# Substitutions in a nanobody against a Bacillales class IV alcohol dehydrogenase

The target is a class IV alcohol dehydrogenase from Bacillales, or possibly one domain of it: MTNVISVEELIKNKVKYEKSDDKIITATLAVPSINGNVKLSFTKNDIHDFHDTTKNIDPNLPKNEADELYGNAGYNLVYSIVAEPNLRNKELQEAYGCKEPFEIVKKIFEEGETGDIMDFAFTKAGFKNGKVVEVEDLKN

The starting binder is a 116-residue nanobody (VHH): QVQLVESGGGLVQPGGRLRLSCAASGFTSFFYLVQWYRQSPGTERELVAAIYFDGASTDYGDSVKGRFTISRDNAKTTVYLEMNSLKPEDTATYYCSAYRFGRNYWGRGTQVTVSS

The two are predicted to dock like this:
Amino acid sequence: MTNVISVEELIKNKVKYEKSDDKIITATLAVPSINGNVKLSFTKNDIHDFHDTTKNIDPNLPKNEADELYGNAGYNLVYSIVAEPNLRNKELQEAYGCKEPFEIVKKIFEEGETGDIMDFAFTKAGFKNGKVVEVEDLKN
Amino acid sequence: QVQLVESGGGLVQPGGRLRLSCAASGFTSFFYLVQWYRQSPGTERELVAAIYFDGASTDYGDSVKGRFTISRDNAKTTVYLEMNSLKPEDTATYYCSAYRFGRNYWGRGTQVTVSS
């Protein structure tokens, strides 16, 4: 039975319901190309940082320059939100010849997998449109 | 292979309205930036409107601000351009462009003609 949410429920379960840009979101995702899982740990602020970066890119840049900047912003986001394995590990970075730390993402994940991780993060952070709908009597 | 498909163009009288659509084929991925551009013969392509992944952050070209509205649909990769109070100066081919991971995709365009 689904009812109007009560004040008591909202108070009792504050941790479950409270929204905050600092609230940590975690998840474990299977990544096919490496035959293994990664763990994400991030907040809404990681998504805001990505947005700020992309919004500051000049829309009149030549295509190659724009593509690189948007791509790097995406790789940086995934680099920031993957908590395990530790992508910041120096031996890992050296083994793959990374000049910038975020390059590890494009070296170990397929382009489509990077996109899937980003899509998941945007969804869990609430940026994919939710459905707020009027409740109708579904039964007579 | 990803293709963007524009639709909704046509011939309309001054003061009329049109709704353009931009939809992706080939994947259901999330585009974090979608833009509408337009171009008339003999002119440079100009930015008309942009919408970001949050569906709320938008930009508009000065000549269309207040008359055009860009939006995204829920749970789909479709972006709309609602064009109101159309003027002969809005006559152009309208193109959508979308970004995913630094890849910029362009549609083939849809013609909008506003006859005086």
């Amino acid at each position: 039975m689904t009812n109007v949410i009560s004040v008591e429920e909202l108070i009792k379960n504050k941790v479950k319901y409270e929204k905050s840009d600092d609230k940590i979101i975690t998840a474990t995702l299977a990544v096919p190309s490496i035959n293994g899982n990664v763990k994400l740990s991030f907040t809404k602020n990681d998504i805001h940082d990505f947005h700020d970066t992309t919004k500051n890119i000049d829309p009149n840049l030549p295509k190659n320059e724009a593509d690189e900047l948007y791509g790097n912003a995406g790789y940086n986001l995934v680099y920031s939100i993957v908590a395990e394995p530790n992508l910041r590990n120096k031996e890992l970075q050296e083994a793959y010849g990374c000049k910038e730390p975020f390059e590890i993402v494009k070296k170990i994940f397929e382009e489509g997998e990077t996109g899937d991780i980003m899509d998941f993060a945007f969804t869990k952070a609430g940026f994919k449109n939710g459905k707020v709908v009027e409740v109708e009597d579904l039964k007579n | 292979q990803v293709q963007l498909v524009e639709s909704g163009g046509g011939l309309v009288q001054p003061g009329g309205r049109l709704r353009l659509s931009c939809a992706a084929s080939g994947f259901t991925s999330f585009f974090y930036l979608v833009q509408w551009y337009r171009q008339s013969p003999g002119t440079e392509r100009e930015l008309v409107a942009a919408i970001y992944f949050d569906g709320a952050s938008t930009d508009y070209g000065d000549s269309v601000k207040g008359r055009f509205t860009i939006s995204r649909d829920n749970a789909k990769t479709t972006v709309y351009l609602e064009m109101n109070s159309l003027k002969p100066e809005d006559t152009a081919t309208y193109y959508c462009s979308a970004y995913r991971f630094g890849r910029n995709y362009w549609g083939r365009g849809t013609q909008v003609t506003v006859s005086s």

The site is mostly helical. At the start, the binder's CDR1 and CDR2 cover an aromatic-rich surface that includes target Phe50, His51, Tyr70, Phe122 and Phe127, while CDR3 reaches target Asp67, Glu111, Gly115 and Met118. Numbering is sequential along each chain and follows no antibody scheme. All structures and outcomes here are model predictions, untested by experiment.

## Trial 1: R100I

Binder Arg100, in CDR3, only grazes target Gly112, Gly115, Asp116 and Asp119. Should the binder carry R100I, its affinity is predicted to hold about steady. Isoleucine finds no lasting contact, and the loosely engaged arginine probably has little to lose in this pose. The starting design remains the running best.

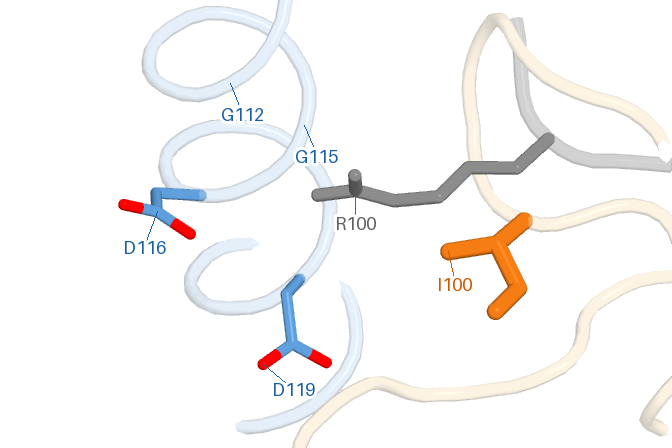
R100I near target Gly112, Gly115, Asp116 and Asp119, with the old side chain gray, the new one orange and target residues blue. Only one of the repeated predictions is pictured each time, with dashes for its possible hydrogen bonds; the text goes by what most predictions agree on, which may be fewer bonds.

## Trial 2: F30Y, Y52Q, F101Y, R103S

Binder Phe30 rests on target Phe122, and binder Tyr52 on target His51, Thr54 and Lys55. In CDR3, Phe101 meets target Gly115 and Met118, and Arg103 meets target Glu111. In this binder, the four substitutions sharply reduce predicted binding. No reliable complex emerges, so the cause is unresolved, and the set is dropped.

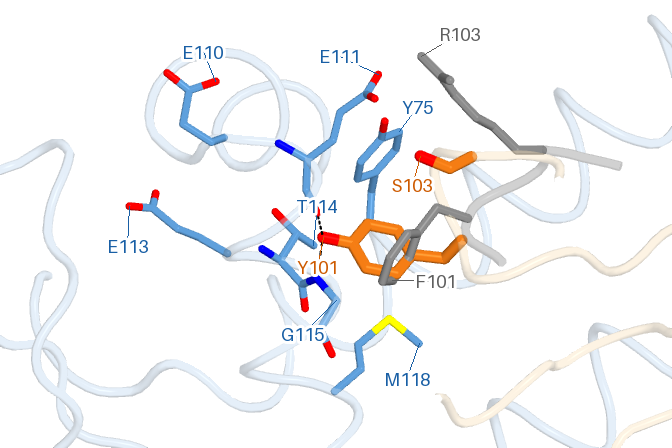
F101Y and R103S near target Tyr75, Glu111, Gly115 and Met118.

## Trial 3: Y52R, R103F

Binder Tyr52, in CDR2, lies against target His51, Thr54 and Lys55, and binder Arg103 against target Glu111. After Y52R and R103F, the computed affinity is about the same.

Binder Arg52 keeps contact with target Lys55 and hydrogen-bonds to target Tyr70. Binder Phe103 and Phe101 both touch target Glu111, but binder Ser57 loses its hydrogen bond to target His51. Gains and losses may cancel, and neither substitution is kept.

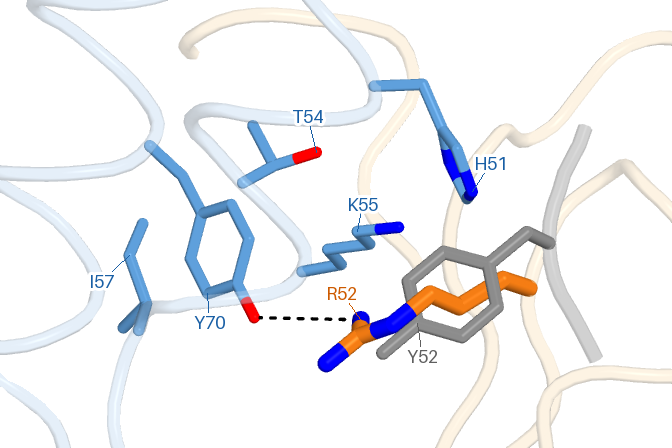
Y52R near target His51, Thr54, Lys55 and Tyr70.

## Trial 4: Y32D, D59Q

Binder Tyr32, in CDR1, sits among target Phe50, Thr54 and Phe122, while Asp59 in CDR2 brushes target Lys55. Applied to this binder, Y32D and D59Q are predicted to be highly detrimental to binding. The variant has no dependable pose and is discarded. A short, charged aspartate probably suits this nonpolar pocket poorly, though D59Q may contribute.

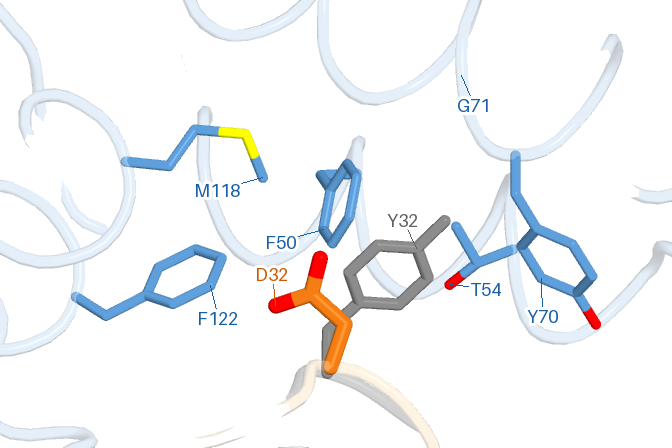
Y32D, with the variant laid onto the earlier design's pose, near target Phe50, Thr54 and Phe122.

## Trial 5: Y32W

Consider Y32W, which replaces the same binder tyrosine beside target Phe50, Thr54 and Phe122. It helps predicted binding, and the variant becomes the running best.

Tryptophan keeps those contacts and also reaches target Tyr70 and Met118, so its larger ring system likely fills the pocket more completely. Elsewhere, binder Tyr99 gains a hydrogen bond to target Lys63, and binder Phe101 extends to target Gly74 and Tyr75.

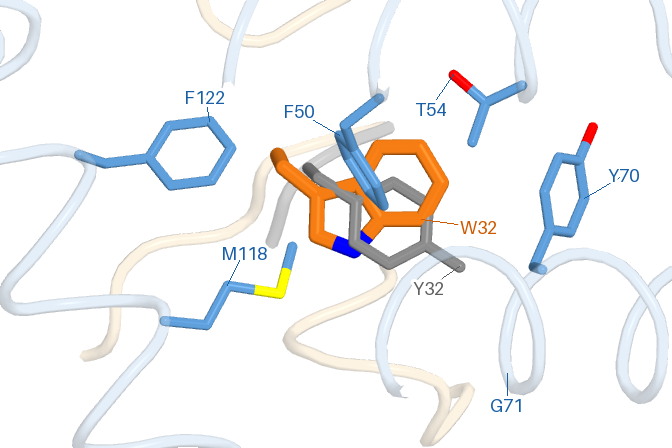
Y32W among target Phe50, Thr54, Tyr70, Met118 and Phe122.

## Trial 6: S29D

Binder Ser29, in CDR1, makes only glancing contact with target Asp119. When S29D is introduced into the running best, predicted binding declines steeply. The binder cannot be placed with confidence, but repulsion between neighboring carboxylates is a plausible cause. Serine stays.

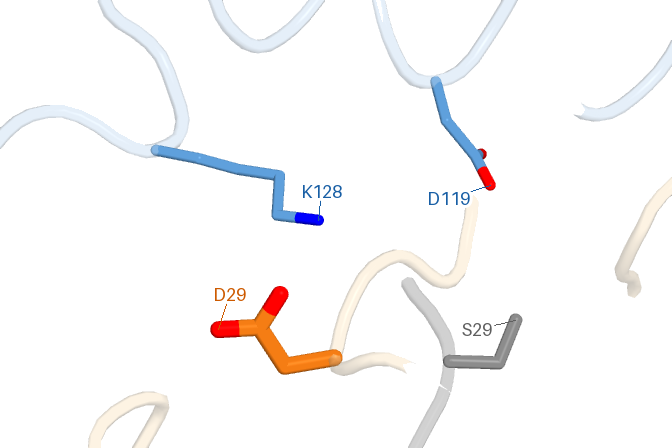
S29D, with the variant laid onto the earlier design's pose, near target Asp119 and Lys128.

## Trial 7: F30V, S97R

Binder Phe30, in CDR1, leans on target Phe122 and Lys128, while Ser97 in CDR3 skims target Lys63. Should the binder carry F30V and S97R, its affinity is expected to fall substantially.

Binder Arg97 forms a salt bridge with target Asp67 and touches target Tyr70. However, binder Val30 no longer reaches target Phe122, binder Trp32 loses target Tyr70, and nearby hydrogen bonds rearrange. Lost aromatic packing may outweigh the new charge pair. Both substitutions are dropped.

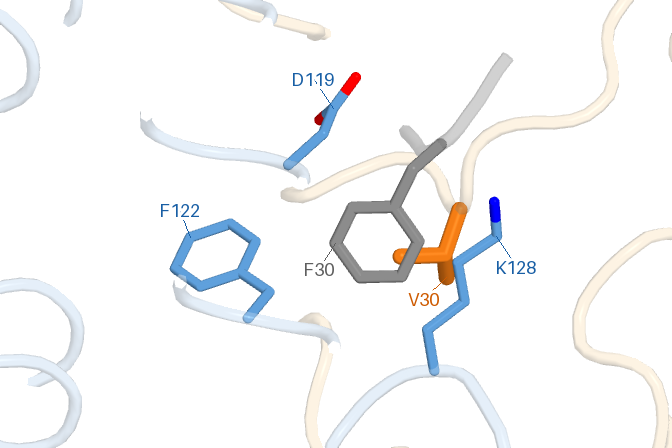
F30V near target Asp119, Phe122 and Lys128.

## Trial 8: F101I

Binder Phe101 covers target Gly74, Tyr75, Glu111, Thr114, Gly115 and Met118. In this binder, F101I leaves modelled binding about unchanged. Isoleucine keeps all but target Glu111, which binder Arg103 picks up, suggesting that this patch needs no aromatic ring. The running best retains phenylalanine.

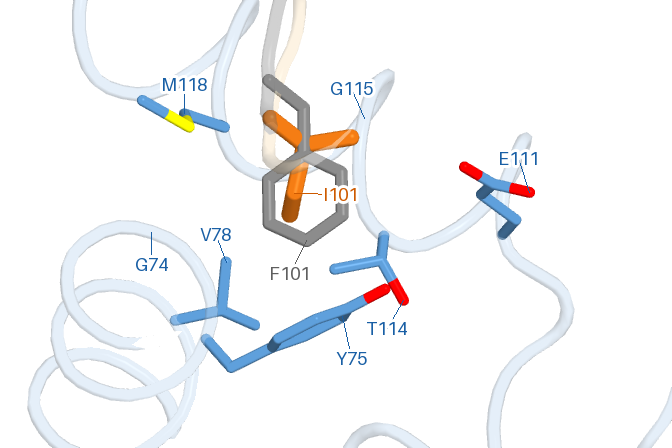
F101I near target Gly74, Tyr75, Glu111, Thr114, Gly115 and Met118.

## Trial 9: L33I, D54S, S97A, F101W

Binder Leu33 touches target Tyr70, and binder Phe101 occupies the patch around target Tyr75 and Met118. Binder Asp54 and Ser97 graze target His51 and Lys63, respectively. After these substitutions, predicted affinity is much lower. Tryptophan may be too bulky at position 101, but without a trustworthy pose no single change can be blamed. None is kept.

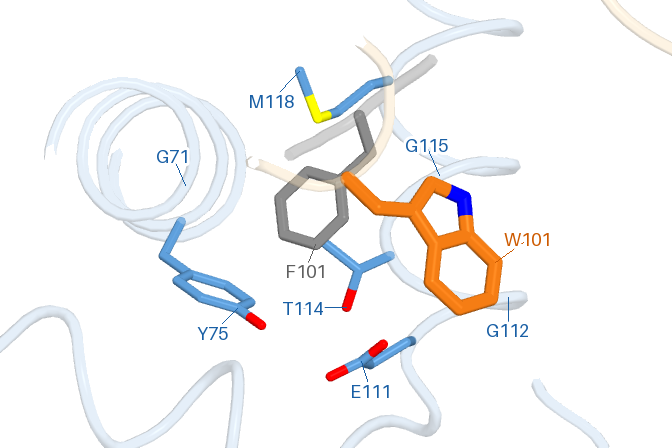
F101W near target Tyr75, Glu111, Gly115 and Met118.

## Trial 10: F53L, A56S, Y99R, F101I

In CDR2, Phe53 contacts target Ile47, His51, Phe122 and Phe127, while Ala56 has no stable partner. In CDR3, Tyr99 hydrogen-bonds to target Lys63 and Asp67 and lies against target Tyr70, and Phe101 covers the patch around target Tyr75. Applied together, the four substitutions are predicted to benefit binding, and all enter the running best.

Binder Arg99 forms a salt bridge with target Asp67 while staying against target Tyr70. Binder Leu53 keeps target Phe122 and Phe127, binder Ile101 holds most of its patch, and binder Ser56 remains free. Binder Gln35 moves its hydrogen bond from target Lys63 to Tyr70, and framework Tyr37 engages target Pro59. Better charge pairing is a plausible reason, though Y99R is not tested alone.

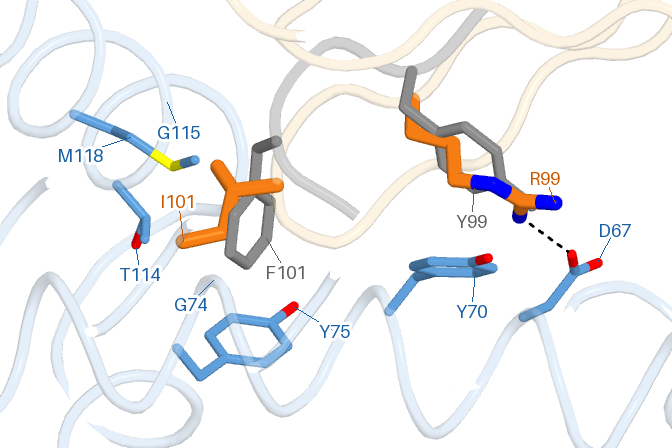
F101I and Y99R near target Asp67, Tyr70, Tyr75 and Met118.

## Trial 11: L53T, D54W, I101Y, N104Y

Binder Leu53 and Asp54 both touch target Phe127, and the leucine also meets target Phe122. Binder Ile101 sits by target Tyr75 and Met118, and binder Asn104 hydrogen-bonds to the backbone of target Asp67. When these substitutions are introduced, computed binding declines greatly. No convincing pose remains to explain it, although added bulk and lost nonpolar contact are candidates. The set is discarded.

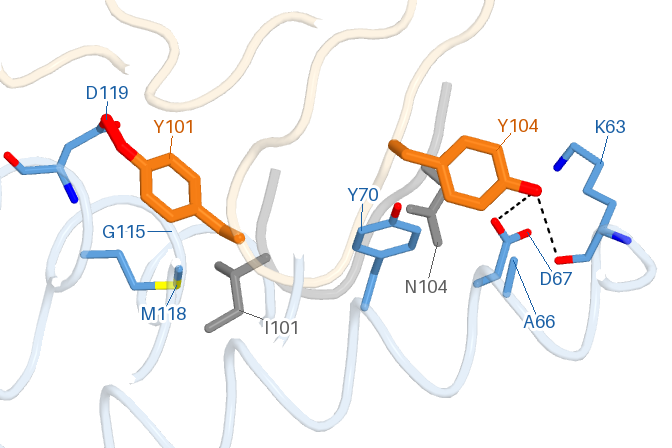
I101Y and N104Y near target Asp67, Tyr70, Gly115 and Met118.

## Trial 12: T58Q, R103N

Binder Thr58, in CDR2, brushes target Lys55, and binder Arg103 now forms a salt bridge with target Glu111. When T58Q and R103N are introduced into the running best, predicted binding improves, and both are carried forward.

Binder Gln58 still only brushes target Lys55, and binder Asn103 has no lasting contact. Binder Ile101 gains target Glu111, while binder Asn104 leaves target Asp67. These contacts do not readily explain the gain.

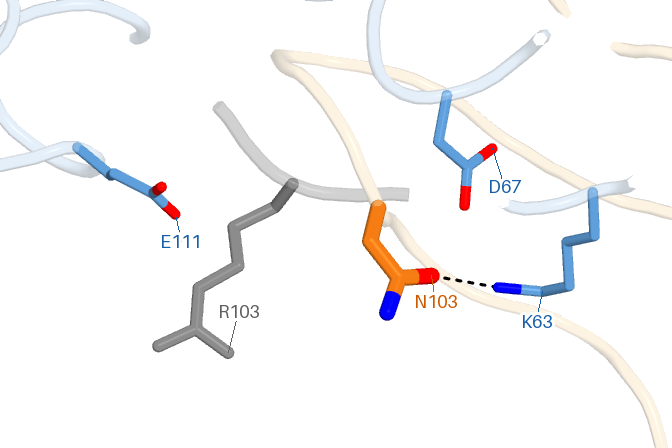
R103N with target Lys63, Asp67 and Glu111.

## Trial 13: N103R, N104T

Neither Asn103 nor Asn104 in CDR3 holds a steady contact with the target. Should the binder carry N103R and N104T, its affinity is predicted to fall sharply. Binder Arg103 regains the salt bridge to target Glu111 as binder Ile101 loses that residue, and binder Thr104 touches target Asp67. The contacts offer no clear reason for so large a loss. Both asparagines stay.

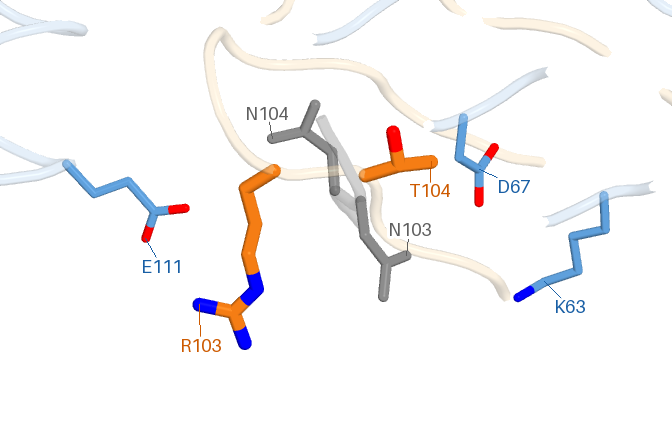
N103R and N104T near target Lys63, Asp67 and Glu111.

## Trial 14: S57G, R100L

Binder Ser57, in CDR2, hydrogen-bonds to target His51. Binder Arg100 by now lies on target Gly115 and forms salt bridges with target Asp116 and Asp119. In this binder, S57G and R100L greatly reduce predicted binding, and both are dropped.

Neither new residue holds the target, and binder Trp32, Tyr52 and Leu53 lose some packing. Arginine may matter more than in trial 1 because its charge is now paired, but the lost serine could also be responsible.

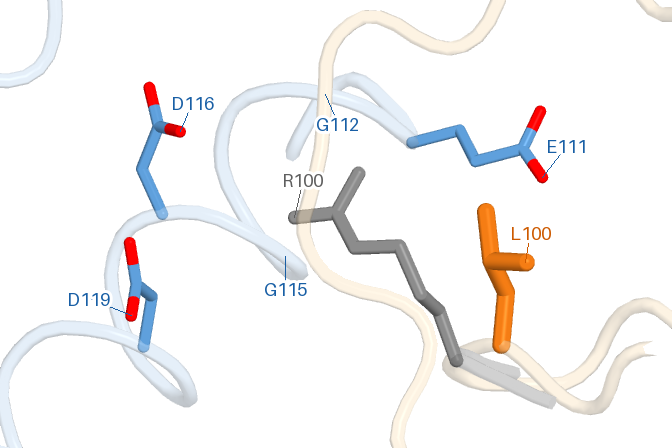
R100L near target Gly115, Asp116 and Asp119.

## Trial 15: N103R

Binder Asn103, which has no stable target partner, is now replaced alone. After N103R, the modelled affinity is much lower, so asparagine stays. The salt bridge to target Glu111 returns with no other change in contacts. Desolvating and ordering the arginine may cost more than the bridge repays, which suggests that R103N contributes to the gain in trial 12.

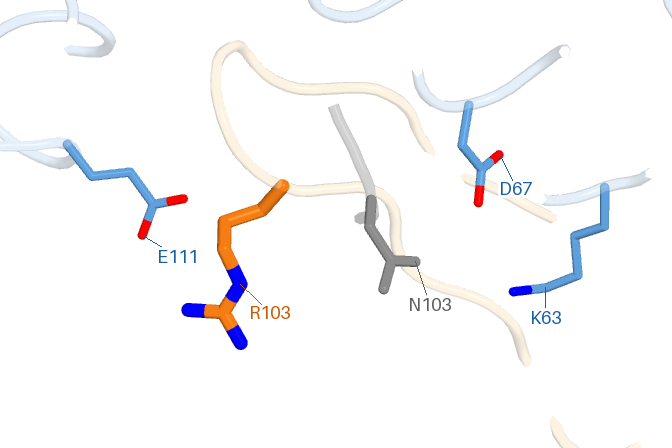
N103R with target Lys63, Asp67 and Glu111.

## Trial 16: L33F

Binder Leu33, in CDR1, rests against target Tyr70. Applied to this binder, L33F is predicted to be very harmful to binding, and leucine is retained. No reliable pose is found. The position may need leucine's particular shape, which would also fit the loss with the set containing L33I.

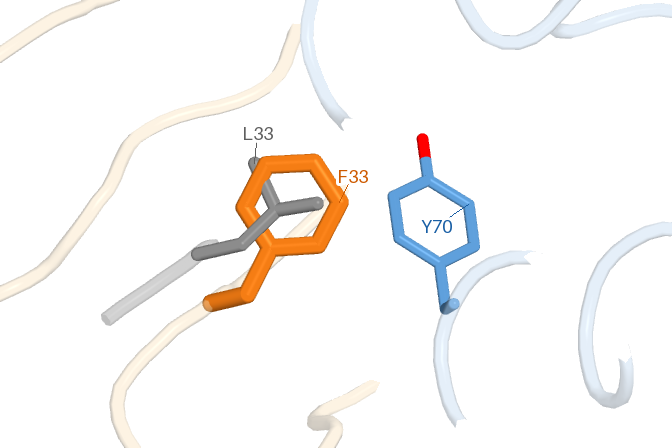
L33F beside target Tyr70.

## Trial 17: L53H, R100L

Consider L53H with R100L. Binder Leu53 touches target His51, Phe122 and Phe127, and binder Arg100 pairs with target Asp116 and Asp119. The combination badly hurts predicted binding and is discarded.

Binder His53 trades that packing for a hydrogen bond to the backbone of target Phe127, and binder Leu100 finds no partner. Binder Ser57 and Asp59 also lose their links to target His51 and Lys55. R100L is shared with trial 14, which implicates it without isolating it.

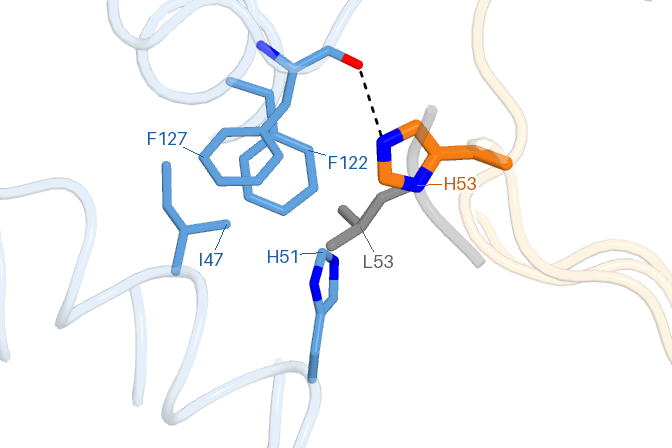
L53H near target Ile47, His51, Phe122 and Phe127.

## Trial 18: F30L

Binder Phe30 lies against target Phe122 and Lys128. When F30L is introduced into the running best, computed binding declines steeply, so phenylalanine stays. Binder Leu30 makes no steady contact, and binder Leu53 comes away from target His51, Phe122 and Phe127. The ring probably helps seat the neighboring loop, and its importance also fits the loss with F30V in trial 7.

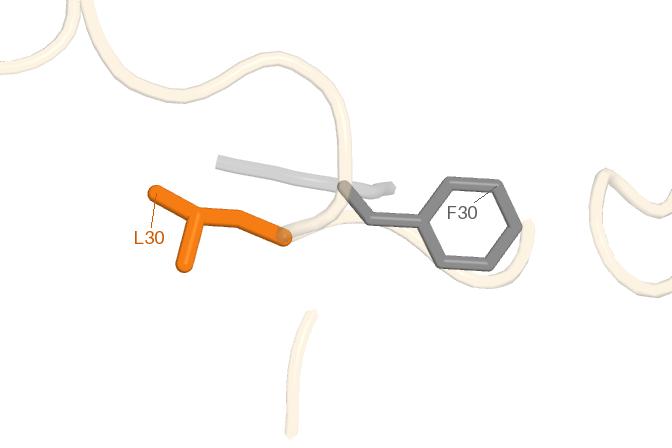
F30L, with the old binder laid onto the new pose and no target residue close enough to be drawn.

## The overall best design

The best design comes from trial 12 and is predicted to bind far better than the start. It carries Y32W, F53L, A56S, T58Q, Y99R, F101I and R103N.

Its sequence is: QVQLVESGGGLVQPGGRLRLSCAASGFTSFFWLVQWYRQSPGTERELVAAIYLDGSSQDYGDSVKGRFTISRDNAKTTVYLEMNSLKPEDTATYYCSARRIGNNYWGRGTQVTVSS

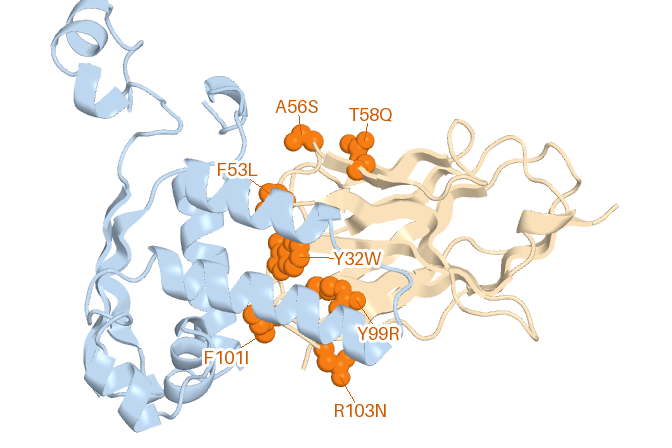
The final complex, with the target pale blue, the binder pale orange and side chains that differ from the start as orange spheres.

## What this target wants from a binder

The predictions favor an aromatic core in CDR1, with Phe30 against target Phe122 and Trp32 among target Phe50, Thr54, Tyr70 and Phe122. Medium-sized nonpolar side chains surround it: binder Leu33 on target Tyr70, binder Leu53 on target Phe122 and Phe127, and isoleucine or phenylalanine at binder position 101 by target Tyr75.

They also favor arginines facing acidic residues, with binder Arg99 at target Asp67 and binder Arg100 at target Asp116 and Asp119, plus a hydrogen bond from binder Ser57 to target His51. Support for these comes only from combined substitutions.

The predictions disfavor aspartate at binder position 29, smaller aliphatic residues at 30 and phenylalanine at 33. At binder position 103 they prefer asparagine to arginine, even though arginine forms a salt bridge.